Engineer: The binder covers a surface of helices, strands and a loop on a SPOR domain-containing protein from Bacteroidota. The target is: MRNLNRKKVYLTIILTVFISLIGFTQQKEGIVKIETSAEIDEIIAKKKQFNKSLKKVNGYKIQLFYGNEKNSHKIKEESEALFPDISTKIIFSSPQWKVQVGNYRTRLEADRDLVEIKKEYPGAIVIASEIDIDN

The starting binder is a nanobody: QVKLQESGGGLVQPGGSLRLSCASSVPVSSFNRIGWYRQAPGKQRELVAGIFRAGRTGYADSVKGRFTISRDDAKNTVFLQMNSLTTEDTAVYYCNAANTSLSSFAEYWGQGTQVTVSS

Analyst: Numbering is sequential along each chain, with no antibody scheme. All structures and binding outcomes here are computed predictions, never laboratory measurements.

Engineer: The first round is S104→W, in CDR3, where serine grazes target F65. True or false: it strengthens binding.

Analyst: False; predicted binding is far weaker. Tryptophan still only grazes F65, and the pose shifts, rearranging the CDR2 contacts. Its bulk may displace the binder without adding useful packing.

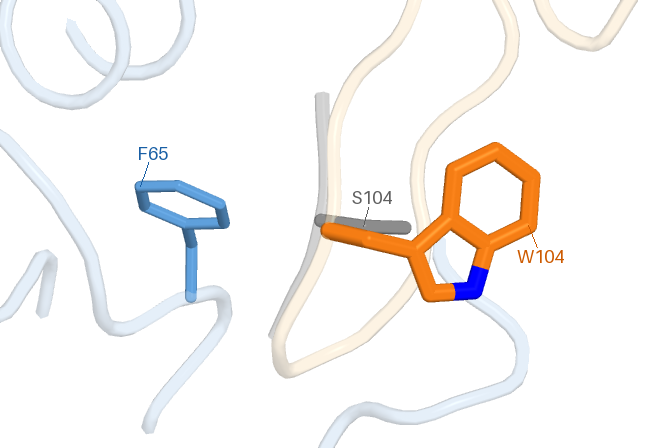
S104→W beside target F65, with the old side chain gray, the new one orange and target residues blue. Each close-up shows one of several predicted models, with close polar atoms joined by dashes; some don't hold up in repeat predictions, and the text doesn't count them.

Engineer: What is the expected effect of F52→L? This CDR2 phenylalanine rests on target E78 and L82.

Analyst: It is expected to diminish binding sharply, and no reliable pose emerges. A branched side chain may be a poor substitute for a flat ring against this helix.

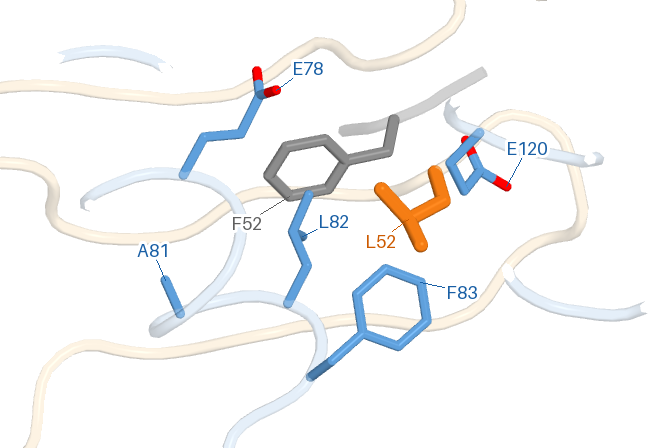
F52→L near target E78, L82 and E120.

Engineer: A98 in CDR3 brushes target E78. Does A98→I damage the interface?

Analyst: No, predicted binding benefits, and I98 joins the incumbent, the best design so far. Isoleucine still just brushes E78, while the pose shifts and binder T100 leaves target Y121. The contacts don't explain the gain.

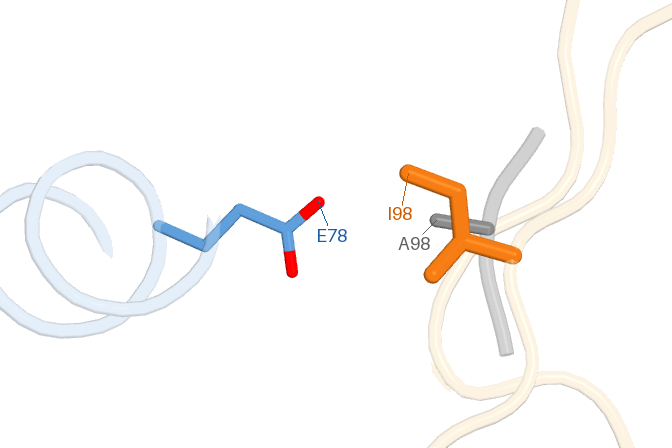
A98→I beside target E78.

Engineer: F105 in CDR3 lies against target F65, N71, K74 and I75. Does F105→Y bind more or less avidly than the incumbent?

Analyst: About equally, as modelled, so phenylalanine stays. Tyrosine keeps those contacts, though binder F52 loses target E78. The shared ring probably does the work.

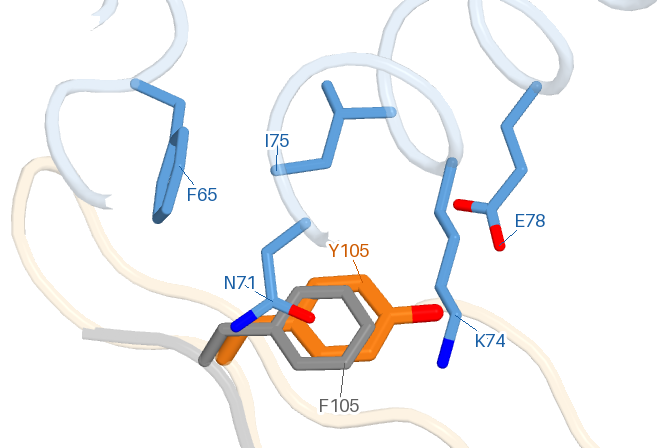
F105→Y among target F65, N71, K74 and I75.

Engineer: Next come R53→L, R56→T, T100→V and L102→Y together. In CDR2, R53 contacts target E120 and P122, and R56 contacts L82. In CDR3, T100 touches target I75, while L102 packs against Q63, Y66 and I125. True or false: they strengthen binding.

Analyst: False; predicted binding is essentially unchanged, so none is kept. In a shifted pose, V100 adds target F65 and Y102 hydrogen-bonds to Q63, but the arginines' hydrogen bonds to the target backbone disappear. Gains and losses may cancel.

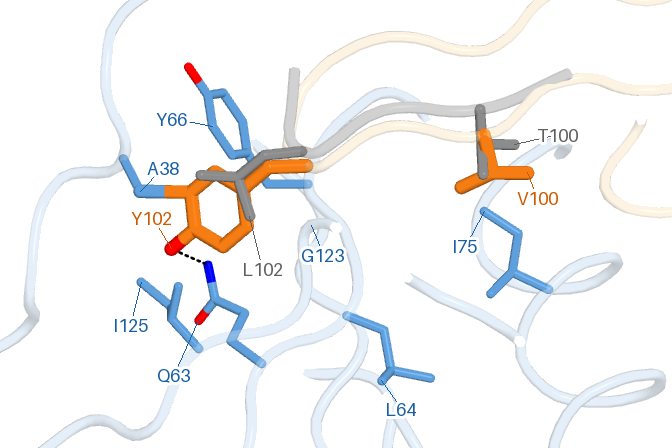
L102→Y and T100→V near target Q63, Y66 and I75, with the old binder laid onto the new pose.

Engineer: N32 in CDR1 hydrogen-bonds to the backbone of target E120. What should N32→D do?

Analyst: It should diminish binding greatly; no dependable pose is predicted. Aspartate cannot donate a hydrogen bond as the amide can, and its charge probably suits this acidic neighborhood poorly.

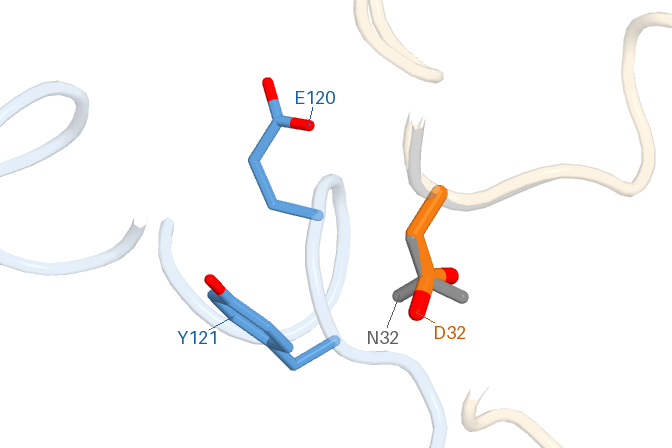
N32→D near target E120 and Y121, with the variant laid onto the earlier pose.

Engineer: Now F52→W, S101→V, S104→E and F105→W. The phenylalanines sit on the target's E78 helix, and both serines skim its F65. Does this set damage the interface?

Analyst: Yes, predicted binding suffers badly, with no convincing pose. The larger rings could crowd the helix, but no single mutation can be blamed.

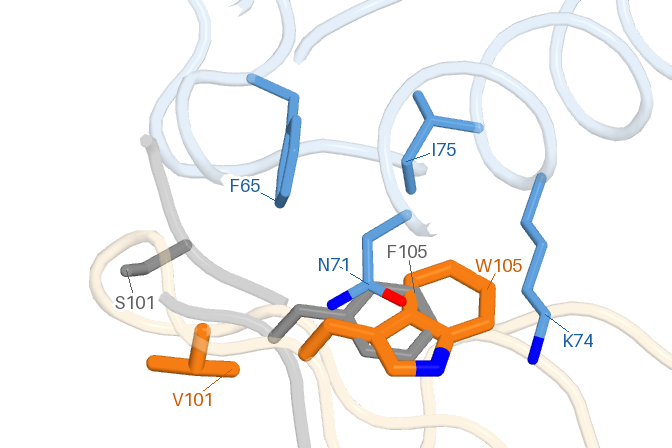
F105→W and S101→V near target F65, N71, K74 and I75.

Engineer: F52 still rests on target E78 and L82. Is F52→H more or less avid?

Analyst: About equally avid in the prediction, so it isn't adopted. Histidine keeps L82 but loses the packing on E78. Given leucine's result, a compact flat ring seems to matter more than hydrophobicity.

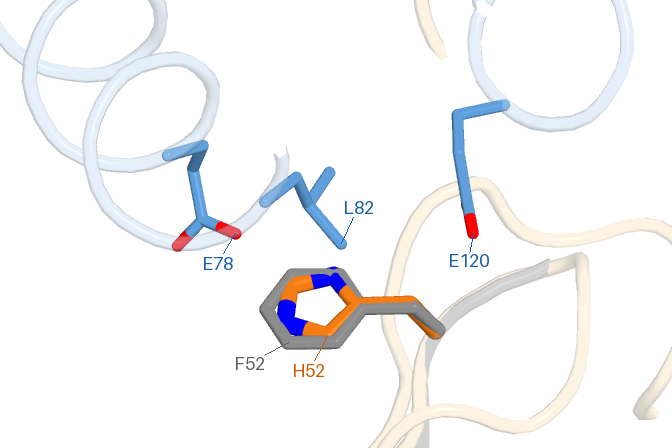
F52→H near target E78, L82 and E120.

Engineer: Consider R56→N, S103→V, S104→G and F105→Y. R56 holds target L82, S103 touches Y66, S104 grazes F65, and F105 covers the patch around I75. True or false: they strengthen binding.

Analyst: False; predicted binding falls steeply, leaving no trustworthy pose. Y105 is tolerated alone, so suspicion falls on the other mutations or the combination.

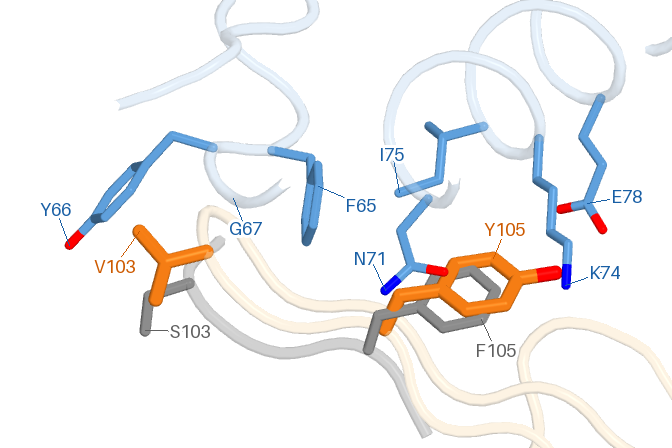
F105→Y and S103→V near target F65, Y66 and I75, with the variant laid onto the earlier pose.

Engineer: S101 barely reaches target L64 and F65. What is expected of S101→T?

Analyst: No real effect on predicted binding, so serine stays. Threonine is just as peripheral, and its extra methyl apparently finds nothing to cover.

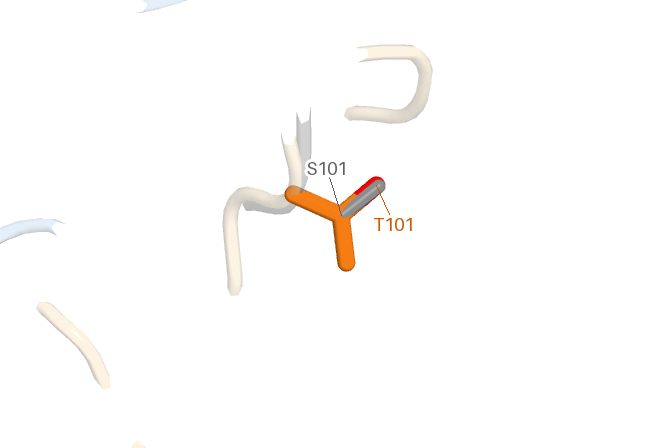
S101→T, with no target residue close enough to draw.

Engineer: T100 leans on target I75. Does T100→I harm the interface?

Analyst: No, predicted binding improves, and I100 is carried forward. It touches both I75 and target Y121. A longer, nonpolar side chain plausibly fills the space between them better.

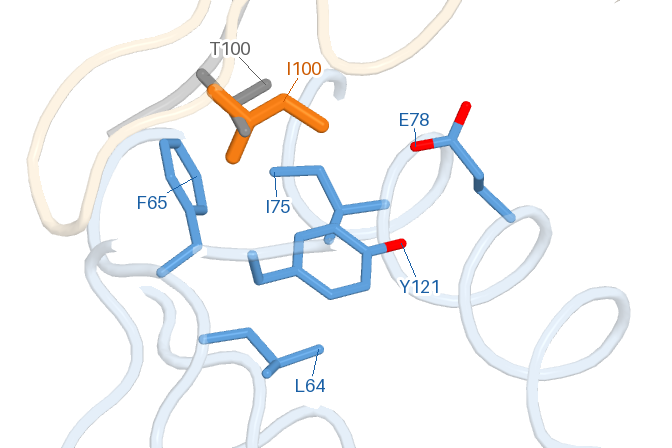
T100→I near target I75 and Y121, with the old binder laid onto the new pose.

Engineer: N32 retains its hydrogen bond to the backbone of target E120. Does N32→M bind more or less avidly?

Analyst: Less avidly, by prediction, so asparagine stays. Methionine packs against target E78 and Y121 but loses that bond. Together with aspartate, this suggests the position needs a neutral hydrogen-bond donor.

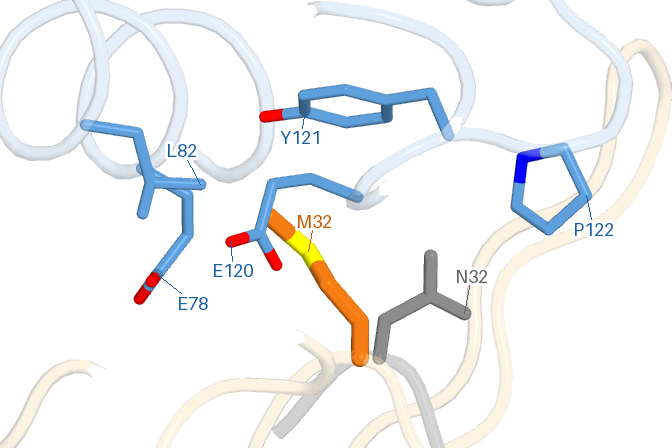
N32→M near target E78, E120 and Y121.

Engineer: L102 lies on target Q63, Y66 and I125, pairing backbone to backbone with Y66. True or false: L102→Q strengthens binding.

Analyst: False; modelled binding hardly moves, and leucine remains. Glutamine preserves those contacts and adds hydrogen bonds to target Q63 and G123. These may only repay the cost of taking an amide out of water.

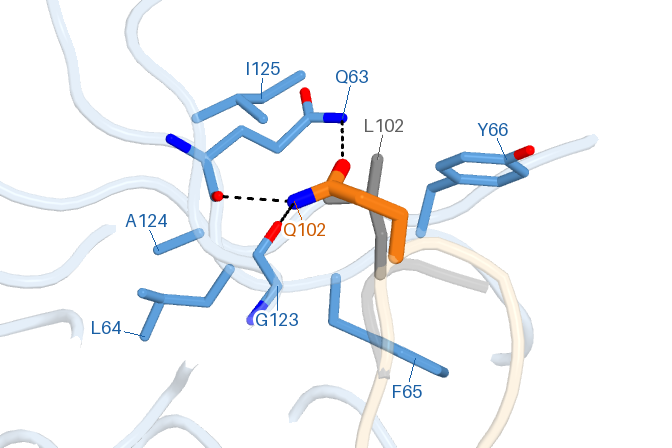
L102→Q among target Q63, Y66, G123 and I125.

Engineer: F105 still covers target F65, N71, K74 and I75. What does F105→Y do now that I100 is present?

Analyst: Again it is expected to have essentially no effect, and it isn't kept. The contacts match, and the hydroxyl seems to add nothing.

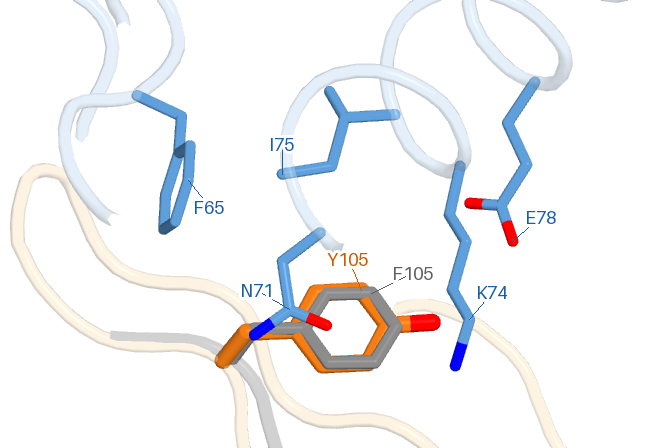
F105→Y beside target F65, N71, K74 and I75.

Engineer: R53 packs against target E120 and P122, and its backbone hydrogen-bonds to E120. Does R53→L alone damage the interface?

Analyst: No, predicted binding holds about level, so arginine stays. Leucine preserves those contacts, and binder A54 also settles against E120. The positive charge appears dispensable.

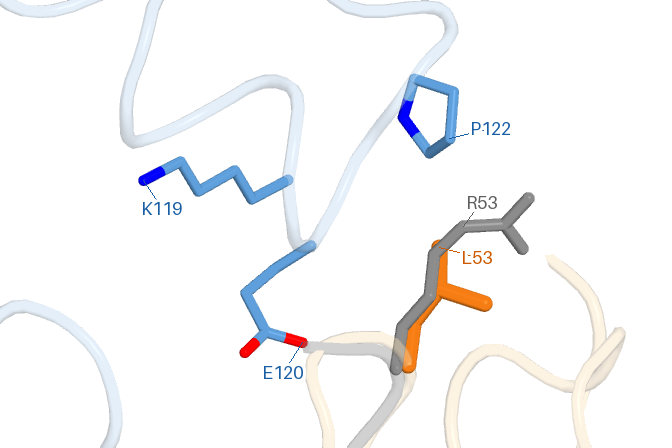
R53→L near target K119, E120 and P122.

Engineer: Take R56→H, Y59→N, S101→R and L102→P. R56 bonds to target L82's backbone, Y59 has no lasting contact, S101 skims L64 and F65, and L102 spans Q63, Y66 and I125. More or less avid?

Analyst: Less avid, as computed, so the incumbent stands. H56 loses the L82 bond, and N59 and R101 gain nothing. P102 keeps the Y66 backbone bond but trades leucine's packing for target G123. Those losses could explain it, though none is isolated.

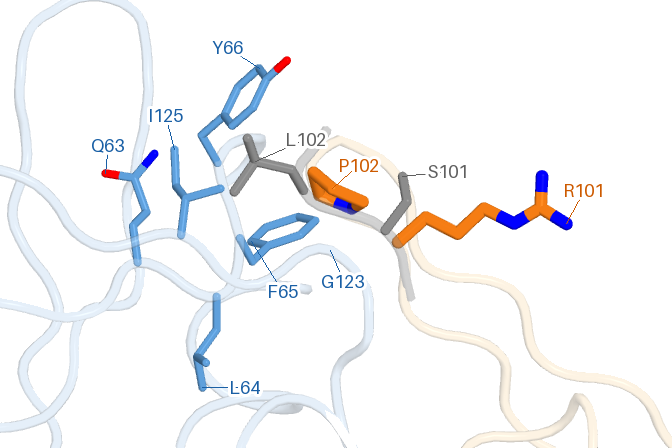
L102→P and S101→R near target Q63, Y66, G123 and I125.

Engineer: Now R33→K, F52→H, N99→L and F105→Y. R33 in CDR1 forms a salt bridge with target E78, F52 rests on E78 and L82, N99 has no lasting contact, and F105 covers the I75 patch. True or false: they strengthen binding.

Analyst: True, predicted binding improves, and all are carried forward. K33 keeps the salt bridge, H52 hydrogen-bonds to E78 while touching L82, Y105 keeps its patch, and L99 still makes no steady contact. Binder I100 loses target Y121, and binder E107 loses its salt bridge to K74. Better polar pairing around E78 may help, but H52 and Y105 were each neutral alone, so credit goes to the set.

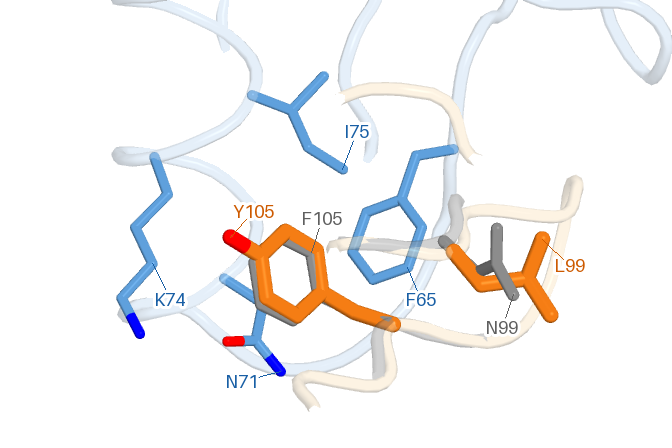
F105→Y and N99→L near target F65, N71, K74 and I75.

Engineer: R53 still lies across target E120 and P122. What is the expected effect of R53→G?

Analyst: It is expected to diminish binding severely, so arginine stays. The backbone hydrogen bond survives, but the packing vanishes. Since leucine is tolerated, side-chain bulk probably matters, and glycine may also loosen the loop.

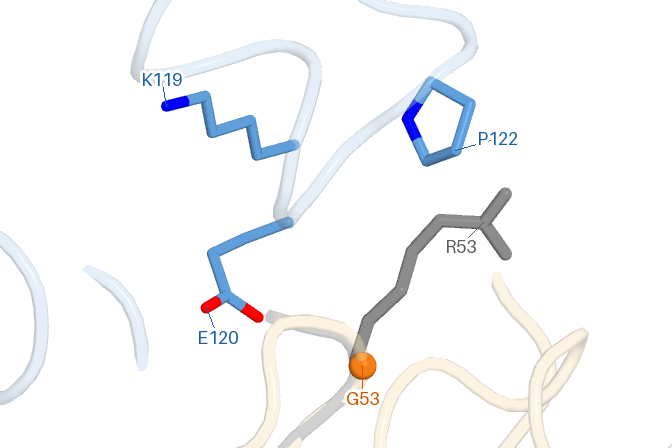
R53→G near target K119, E120 and P122.

Engineer: Which design is best overall?

Analyst: The one carrying R33→K, F52→H, A98→I, N99→L, T100→I and F105→Y. It has a confidently modelled interface and is predicted to bind far better than the start: QVKLQESGGGLVQPGGSLRLSCASSVPVSSFNKIGWYRQAPGKQRELVAGIHRAGRTGYADSVKGRFTISRDDAKNTVFLQMNSLTTEDTAVYYCNAILISLSSYAEYWGQGTQVTVSS

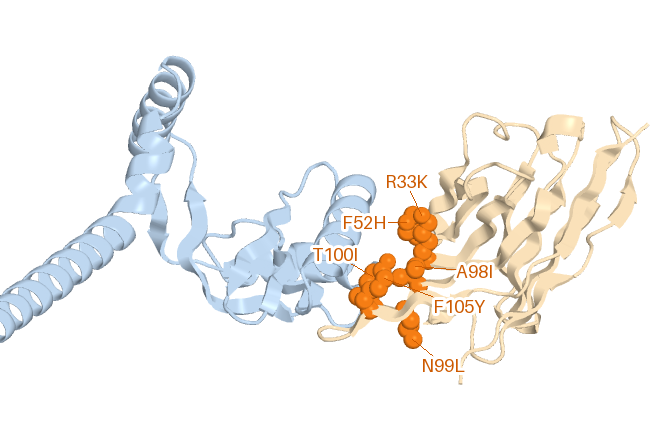
The final complex, with the target pale blue, the binder pale orange and the side chains that differ from the start as orange spheres.

Engineer: What does this target want from a binder?

Analyst: Around target E120 and P122, the predictions favor a neutral hydrogen-bond donor at binder 32, a substantial side chain at 53, and backbone hydrogen bonds from 53 and 54. At target E78 and L82, they favor a positive charge at binder 33 and a compact flat ring at 52, with R56 reaching the helix backbone.

In CDR3, they favor isoleucine at 100 against target I75, and phenylalanine or tyrosine at 105 over F65, N71, K74 and I75. Binder 102 pairs with target Y66's backbone and accepts leucine or glutamine. Isoleucine at 98 helps for reasons that remain unclear.

They argue against aspartate or methionine at binder 32, leucine at 52, glycine at 53 and tryptophan at 104. Extra contacts alone do not guarantee better predicted binding.